Recognition of a copper-binding protein by an antibody Fv

The target was a plastocyanin/azurin family copper-binding protein from Roseobacteraceae, or one domain of it: MVRIHRFEFQPALVKVHVGDRIKWTNLDIAPHTATADAHGWDTQELSKGQSAEILVTEGMELGYFCAFHPHMKGTIEII

The starting binder was an antibody Fv: VH: EVQLVESGGGLVQPGGSLRLSCAASGFISRFDRYSWVRQAPGKGLEWVASIINLINRRDYADSVKGRFTISADTSKNTAYLQMNSLRAEDTAVYYCARYNNPEIALRLWGQGTLVTVSS VL: DIQMTQSPSSLSASVGDRVTITCRASQDIMFVLAWYQQKPGKAPKLLIYSASNLQSGVPSRFSGSGSGTDFTLTISSLQPEDFATYYCQQLVTMPWTFGQGTKVEIK

Folding the sequences together gives this model.
């Protein structure tokens, strides 16, 4: 699980296996997304308290950012 | 360095329409967003509208919602503000401004274009 | 909406004075506050972003502090070019509201 808090992804690096689901939960009053760098996957907008899950697949994009706040970056590591 | 130039301001009667343009020059990140901020004579700053083309998001202040439409043409590096049903209280200098990554702020501002709504 | 209240609304000061302007948010905005300077007939200019970060090219006599709801802009030694109106702005959620402004005038 990744928490979005104070304009950061927490943790910024998440370690997962193929077949896992990653859950993002927005704890900020500002809206956020987790959007793949080349837009291959996207949680869509998360308002405060909202969550979304993305299935971990072989070959998925591993870098992502917030489309509202592009300085917010995260990374998926498949182990 | 990016520069923003507004155009399209002028004198218009109440109920009329104007279209403002904000032309950007120089390099533009695909993550940047355009915003319009206005300032009535002798008054403070008021955010009016913002657009993020990357996710097709448009937001408006309640005072203009339903009357104003923000748009952008990325091939021309230009944002627009279509203003319909203009009222005297819309009289202001309209600034185009841009939120630039990584600053969470309006970093780049044009010099503004005056809109006067008067009989 | 989040309301931003600046204090004072205006002040008179002499060159060399230390000037302090405050901004209070009606809700917690964390660190997401910007300060702008505006001179008559000119567009606003960004001074401080994220409450305390000095924008490139802004003189070091400007500083920002605070978090949550209470924020401060300080000019350590006022210069002739600093007579202007100053605005704070929250950018945590829309509408992105500004304070009403603080006019700094020469005494």
């Amino acid at each position: 699980m990744v928490r979005i808090h104070r304009f950061e992804f927490q943790p910024a690096l998440v370690k997962v296996h193929v077949g896992d689901r990653i859950k993002w939960t927005n704890l900020d009053i500002a809206p956020h997304t987790a959007t793949a760098d080349a837009h291959g996957w996207d949680t869509q907008e998360l308002s405060k308290g909202q969550s979304a899950e993305i299935l971990v697949t072989e070959g998925m994009e591993l870098g992502y950012f917030c489309a509202f706040h592009p300085h917010m970056k995260g990374t998926i590591e498949i182990i | 360095e990016v520069q923003l130039v507004e155009s399209g301001g002028g004198l218009v009667q109440p109920g009329g329409s104007l279209r403002l343009s904000c032309a950007a020059s120089g390099f533009i990140s695909r993550f940047d967003r355009y915003s319009w901020v206005r300032q009535a004579p002798g008054k403070g700053l008021e955010w009016v509208a913002s657009i993020i083309n990357l996710i097709n998001r448009r937001d408006y202040a309640d005072s203009v919602k339903g009357r104003f439409t923000i748009s952008a043409d990325t091939s021309k590096n230009t944002a627009y503000l279509q203003m319909n049903s203009l009222r005297a209280e819309d009289t202001a200098v309209y600034y185009c401004a841009r939120y630039n990554n990584p600053e969470i702020a309006l970093r780049l501002w044009g010099q503004g274009t005056l809109v006067t709504v008067s009989s | 909406d989040i309301q931003m209240t600046q204090s004072p609304s205006s002040l008179s000061a002499s060159v060399g004075d230390r000037v302090t302007i405050t901004c209070r948010a009606s809700q917690d905005i964390m660190f997401v506050l910007a300060w702008y300077q505006q001179k008559p007939g000119k567009a606003p200019k960004l001074l401080i972003y994220s409450a305390s970060n000095l924008q490139s090219g802004v003189p070091s006599r400007f500083s920002g502090s605070g978090s949550g709801t209470d924020f401060t802009l300080t000019i350590s030694s006022l210069q002739p070019e600093d007579f202007a109106t100053y605005y704070c702005q929250q950018l945590v959620t829309m509408p992105w509201t500004f304070g009403q402004g603080t006019k700094v005038e020469i005494k």

Numbering is sequential along each chain. All structures were computed, and each effect on binding was a prediction drawn from the modelled interface rather than a measurement.

The site consisted mostly of loops. The heavy chain covered target Phe65, Ala67, Phe68, Pro70 and His71 and formed a salt bridge with target Glu45. The light chain gathered around target Arg6, Phe7, Asp28 and Ile29. Each round was compared with the reference, the best design up to that point.

Swapped into the starting design in round 1, heavy-chain N101R, P102N and I104N with light-chain D28Y sharply impaired predicted binding. The original heavy-chain residues had all touched target His71, and Ile104 also reached target Phe7. Losing that fit may have mattered, but the variant could not be placed reliably.

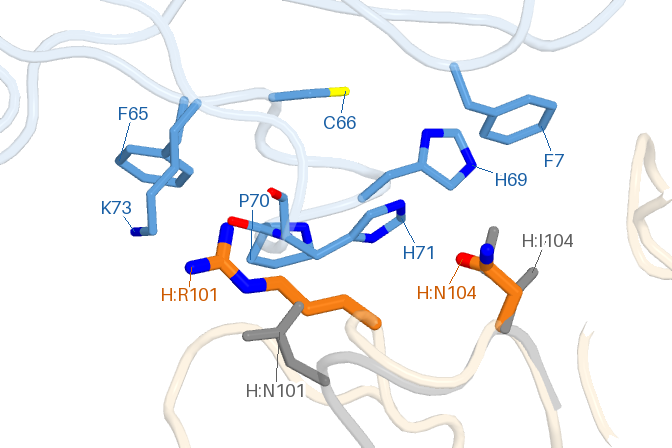
Heavy-chain N101R and I104N overlaid on the earlier pose near target Phe7, Pro70 and His71, with old side chains gray, new ones orange and target residues blue. In every panel, a dashed line is a polar contact in that particular model; a bond that most other predictions lack is treated as absent in the text.

Round 2 merited a look because heavy-chain L54I and Y99W with light-chain D28N and T93V weakened predicted binding. Heavy-chain Leu54 had rested against target His39 and Phe65, which isoleucine only grazed, perhaps because it branches closer to the backbone. The other mutated positions made marginal contact before and after.

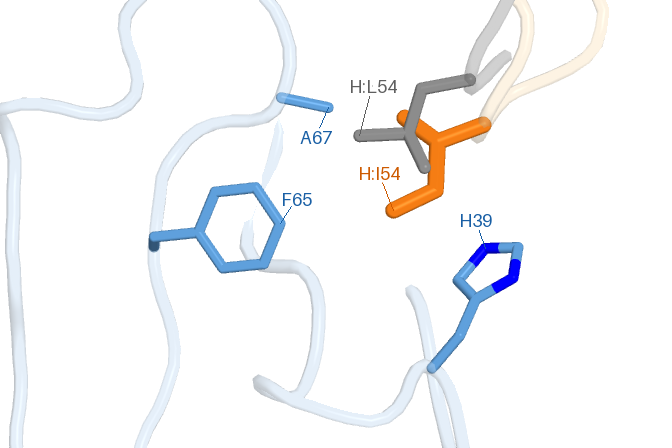
Heavy-chain L54I beside target His39, Phe65 and Ala67.

Introducing heavy-chain R30Y and Y99W with light-chain M30R and F31W in round 3 greatly lowered predicted binding. No dependable pose emerged. Light-chain Met30 had lain against target Arg6, Phe7 and Asp28, so arginine there might have been repelled by Arg6, although no cause was isolated.

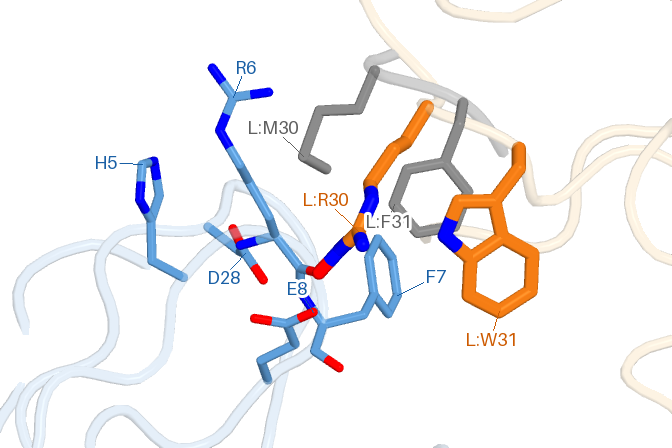
Light-chain M30R and F31W near target Arg6, Phe7 and Asp28.

Placed in the reference in round 4, heavy-chain R30K and I104L with light-chain M30D and V92I scarcely altered predicted binding. Heavy-chain Lys30 lost arginine's hydrogen bond to the target Asp37 backbone, and light-chain Asp30 brought a like charge near target Asp28. Light-chain Ile92 traded target Phe7 for Ala30. Gains and losses may have cancelled, and the starting design remained the reference.

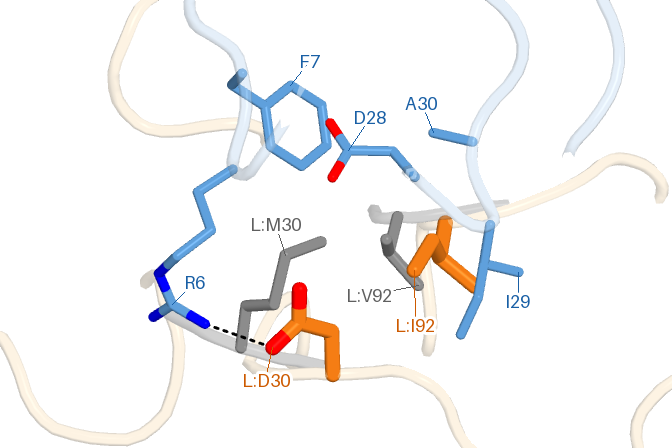
Light-chain V92I and M30D near target Phe7, Asp28, Ile29 and Ala30.

Round 5 was of interest because heavy-chain L54F with light-chain V92I did not appreciably move predicted binding. Both larger side chains kept their old partners, Phe54 adding target Ala38 and Ile92 adding target Ala30. Extra nonpolar contact brought no evident benefit, and neither mutation was kept.

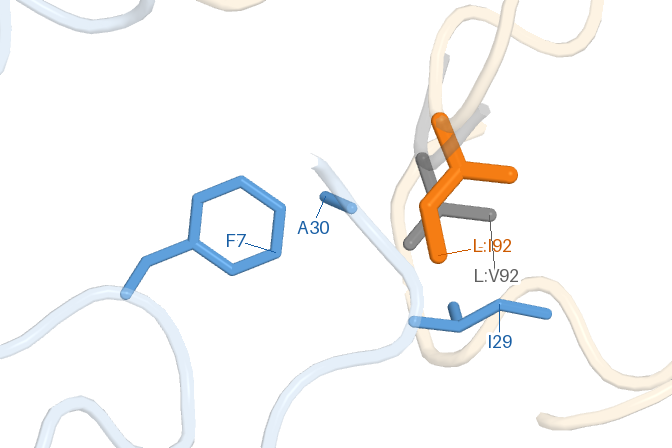
Light-chain V92I beside target Phe7, Ile29 and Ala30.

Introducing heavy-chain P102E alone in round 6 raised predicted binding, and the variant became the reference. Proline had leaned on target His71, whereas glutamate found no lasting partner, and neighbouring heavy-chain Asn101 also loosened its contact with that histidine. The contacts did not explain the gain.

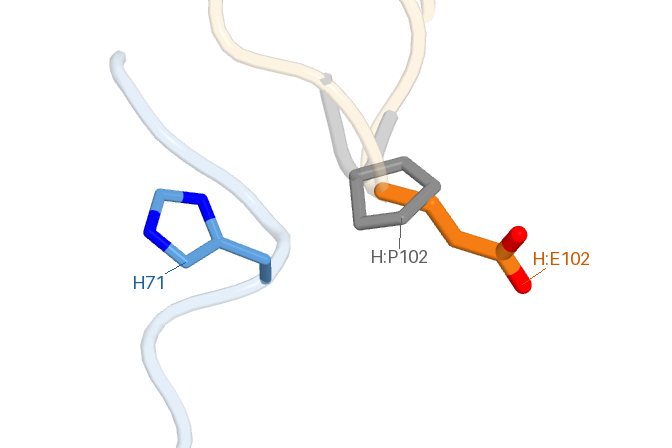
Heavy-chain P102E near target His71.

Swapped into this reference in round 7, heavy-chain N101D and I104L boosted predicted binding, and both were carried forward. Asn101 had touched target Pro70 and shared a backbone-to-backbone hydrogen bond with His71. Aspartate fitted against target His69, Pro70 and His71, hydrogen bonding to both the backbone and side chain of His71. Leu104 kept target Phe7 but relinquished His71. A carboxylate is a good hydrogen-bond acceptor, which plausibly suited this loop, although the round did not separate the mutations.

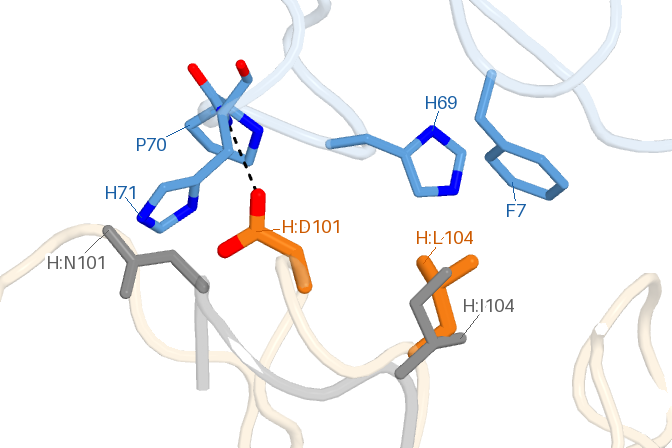
Heavy-chain N101D and I104L near target Phe7, His69, Pro70 and His71, with the old binder overlaid on the new pose.

Round 8 deserved attention because heavy-chain D101T, made alone, impaired predicted binding. Threonine retained contact with target Pro70 and bonded to His71 through its own backbone, but lost aspartate's hydrogen bonds and its packing against target His69 and His71. This suggested that the carboxylate supplied something a small neutral side chain could not. Asp101 stayed.

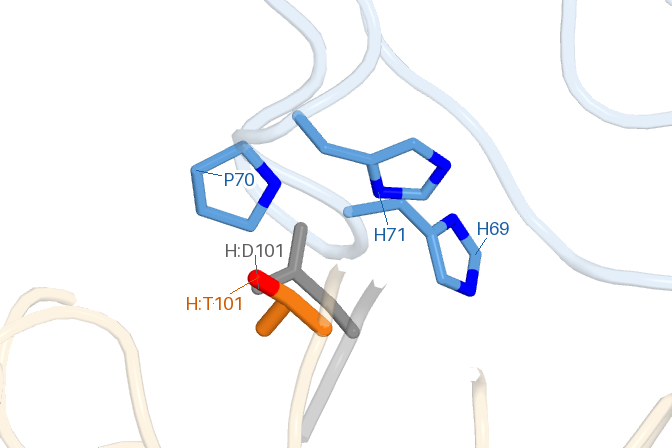
Heavy-chain D101T beside target His69, Pro70 and His71.

Introducing heavy-chain R33Y and R57M with light-chain M30Q and V32L in round 9 lowered predicted binding substantially. Heavy-chain Arg33 had hydrogen bonded to the target Phe68 backbone, while Arg57 had lain against Phe68 and paired with target Glu45. Their replacements merely brushed Phe68. Light-chain Gln30 gained hydrogen bonds to target Asp28 and the Ile29 backbone, and Leu32 kept target Phe7, but these apparently could not compensate.

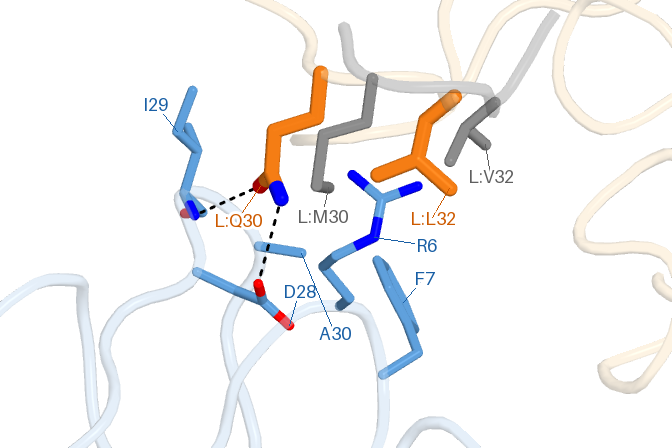
Light-chain M30Q and V32L near target Phe7, Asp28 and Ile29.

Substituted into the reference in round 10, heavy-chain N53L and E102P made little difference to predicted binding and were not retained. Position 53 had no stable target contact in either form, while the restored proline again met target His71. Glutamate's earlier advantage may therefore have depended on the surrounding residues.

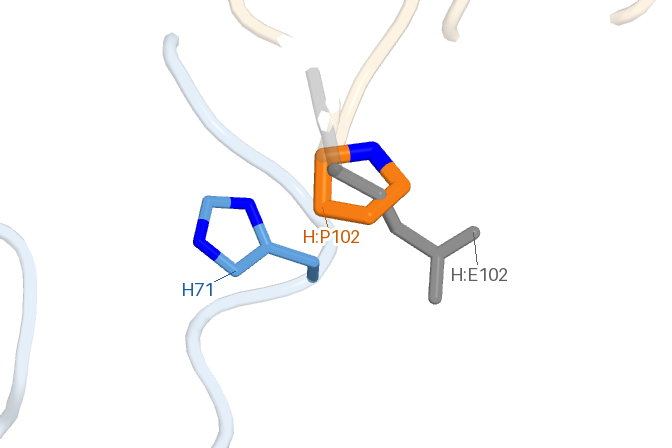
Heavy-chain E102P beside target His71.

Round 11 was worth examining because heavy-chain Y99A with light-chain F31L severely impaired predicted binding. Leucine lost the contacts that light-chain Phe31 had made with target Arg6 and Phe7. Heavy-chain Tyr99 had only skimmed target His69, yet in this variant nearby heavy-chain Asp101 lost its hydrogen bonds to target His71. The tyrosine ring may have braced the binding loop.

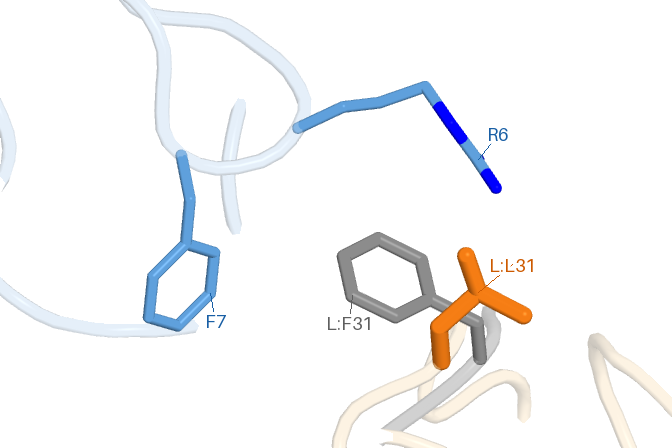
Light-chain F31L near target Arg6 and Phe7.

Introducing heavy-chain R57W, Y99K and E102L with light-chain V92K in round 12 greatly reduced predicted binding and left the pose uncertain. The mutations removed the partner of target Glu45 and put a charge where light-chain Val92 had met nonpolar target Phe7 and Ile29. Either could have been costly.

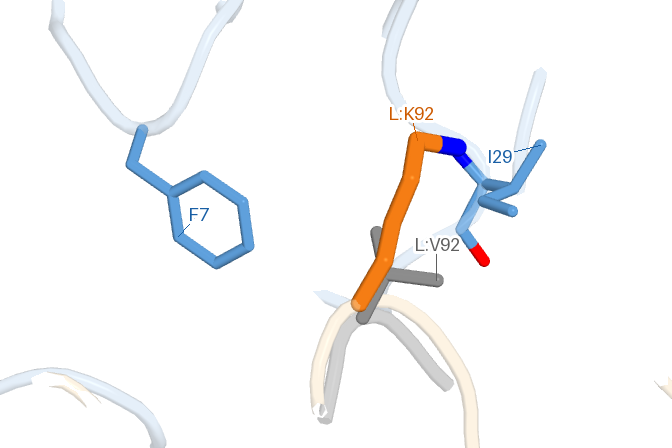
Light-chain V92K overlaid on the earlier pose near target Phe7 and Ile29.

Swapped into the reference in round 13, heavy-chain F31W and Y99F left predicted binding about the same. Trp31 added target Phe65 to the existing Pro70 contact, and Phe99 settled more closely against target His69. Neither was kept, but the hydroxyl of Tyr99 appeared dispensable in this setting.

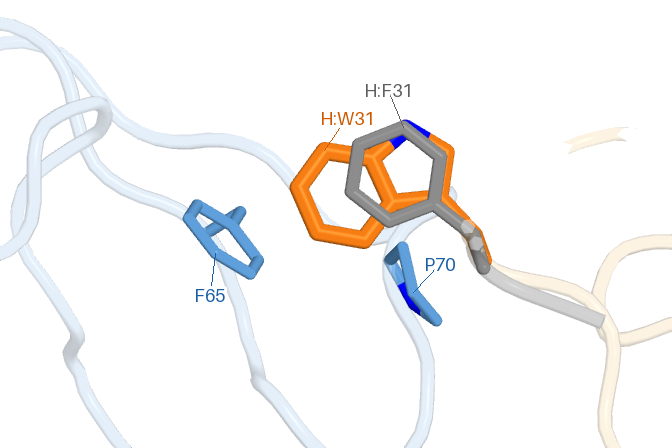
Heavy-chain F31W beside target Phe65 and Pro70.

Round 14 merited a look because heavy-chain F31W and L104Y weakened predicted binding. Trp31 again reached target Phe65 and Pro70, and Tyr104, like leucine, touched target Phe7. Since F31W had just been tolerated, suspicion fell on the bulkier, more polar tyrosine, although the contacts revealed no defect.

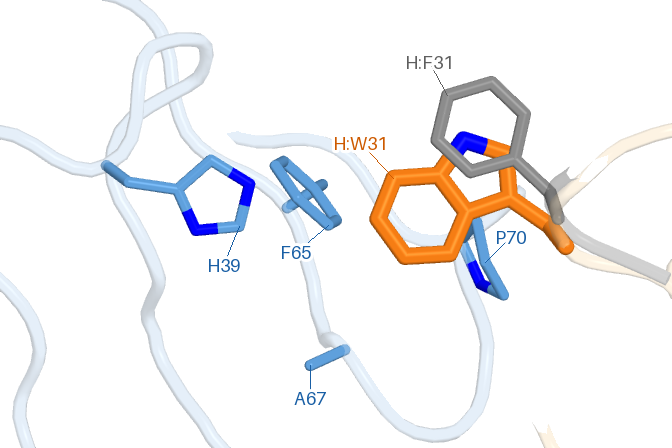
Heavy-chain F31W among target His39, Phe65, Ala67 and Pro70.

Introducing heavy-chain F31V, R57D and L104F with light-chain V92T in round 15 lowered predicted binding steeply. No trustworthy pose was available. Judging from the old contacts, heavy-chain Asp57 could have turned attraction to target Glu45 into repulsion, while Val31 offered less surface to target Pro70.

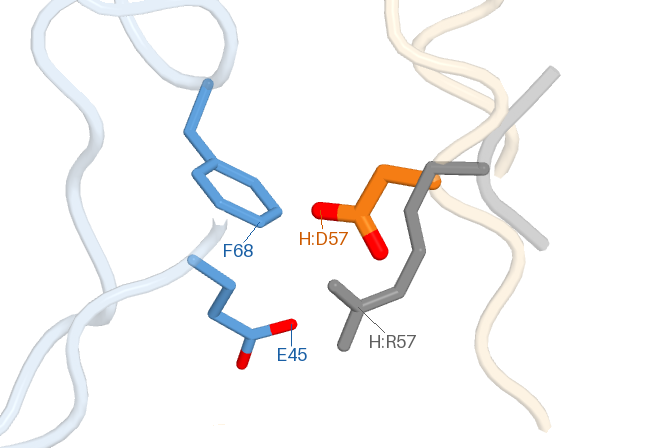
Heavy-chain R57D overlaid on the earlier pose near target Glu45 and Phe68.

Placed in the reference in round 16, heavy-chain F31W, Y99F, D101E and L104S strongly impaired predicted binding, and the complex could not be modelled with confidence. The first two had been tolerated together, which pointed toward the others. Glutamate may have overshot aspartate's position at target His71, and serine offered little nonpolar surface to target Phe7.

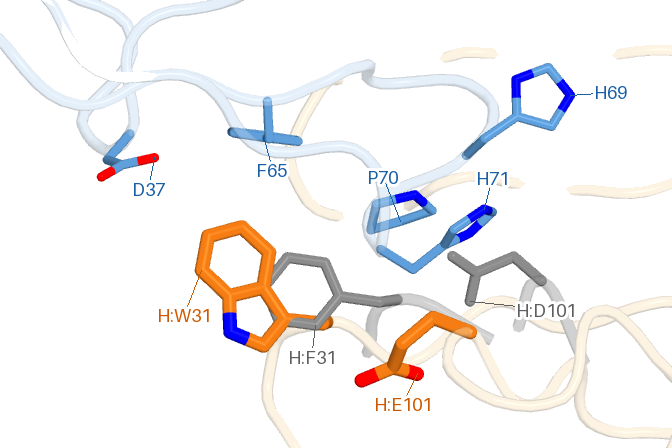
Heavy-chain D101E and F31W near target Phe65, His69, Pro70 and His71.

Round 17 was of interest because heavy-chain L54Y and E102Y with light-chain M30W and F31S greatly weakened predicted binding. Heavy-chain Tyr54 lost leucine's contact with target Phe65, and light-chain Ser31 let go of target Arg6 and Phe7. Heavy-chain Tyr102 met target His71 and light-chain Trp30 preserved methionine's partners, so the lost packing seemed the likelier cause.

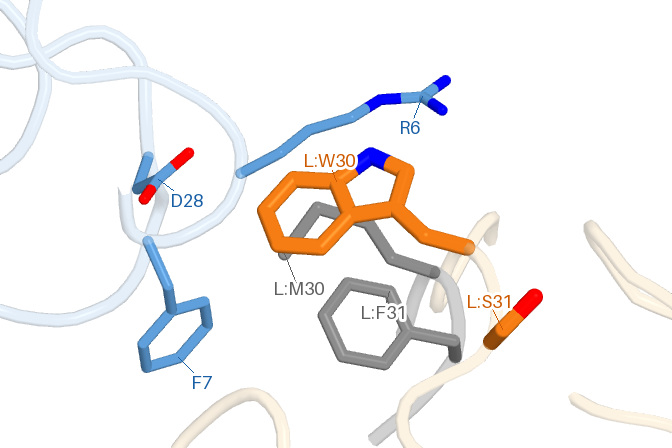
Light-chain M30W and F31S near target Arg6, Phe7 and Asp28.

Introducing heavy-chain F31Y, Y34L, N53L and R107K in round 18 raised predicted binding, and all were kept. Tyr31 spanned target Phe65 and Pro70, where phenylalanine in the reference had reached only Pro70. The other mutated residues made no sustained target contact, yet heavy-chain Leu54 and Tyr99 now rested against target Ala67 and His69, respectively. Indirect adjustment of the loops was possible, and no single mutation could be credited.

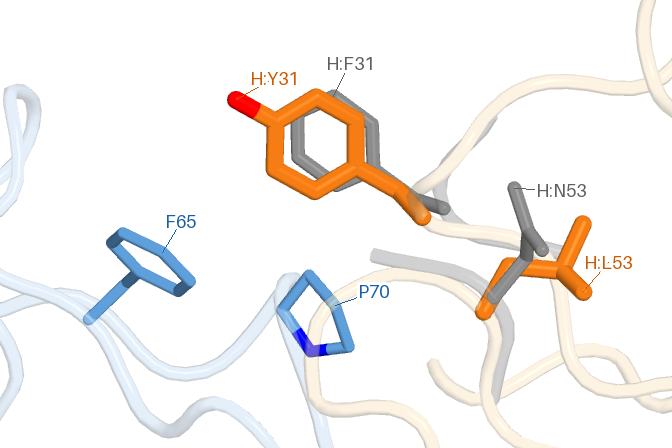
Heavy-chain F31Y and N53L, shown with target Phe65 and Pro70.

This design was the best overall, with a confidently modelled interface and far better predicted binding than the start. It carried heavy-chain F31Y, Y34L, N53L, N101D, P102E, I104L and R107K, and an unchanged light chain.

Its sequence was: VH: EVQLVESGGGLVQPGGSLRLSCAASGFISRYDRLSWVRQAPGKGLEWVASIILLINRRDYADSVKGRFTISADTSKNTAYLQMNSLRAEDTAVYYCARYNDEELALKLWGQGTLVTVSS VL: DIQMTQSPSSLSASVGDRVTITCRASQDIMFVLAWYQQKPGKAPKLLIYSASNLQSGVPSRFSGSGSGTDFTLTISSLQPEDFATYYCQQLVTMPWTFGQGTKVEIK

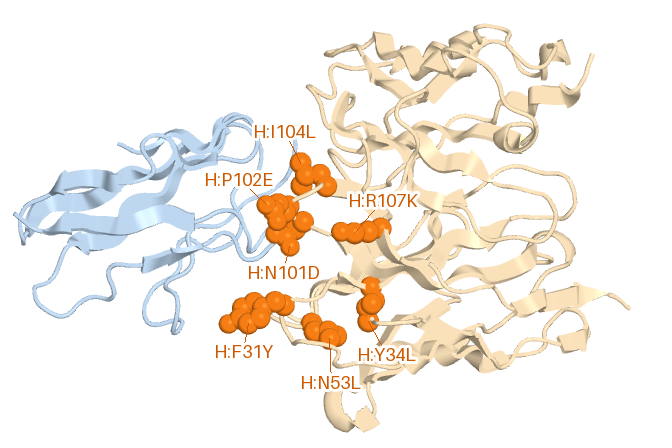
The whole final complex, with the target pale blue, the binder pale orange and side chains that differ from the start as orange spheres.

The predictions favored a few well-placed charges within a largely nonpolar interface. The clearest preference was for heavy-chain Asp101, a short carboxylate facing target His69 to His71. Glutamate helped at heavy-chain position 102, though proline later appeared comparable. Evidence from grouped mutations, and therefore less certain, favored heavy-chain Arg57 against target Glu45 and Phe68. Elsewhere in the heavy chain it favored an aromatic residue at 31 over target Phe65 and Pro70, leucine or phenylalanine at 54 beside target His39 and Phe65, and tyrosine or phenylalanine at 99 near target His69. Heavy-chain Ile52 and Ile55 covered target Phe68 but were never varied.

Around target Arg6, Phe7 and Ile29, the predictions favored light-chain Phe31 together with aliphatic side chains at heavy-chain 104 and light-chain 92. They disfavored combinations that removed heavy-chain Arg57 or Asp101, stripped the ring from heavy-chain 99 or light-chain 31, or put polar residues at those aliphatic positions. Larger side chains that merely added contact did not reliably improve predicted binding.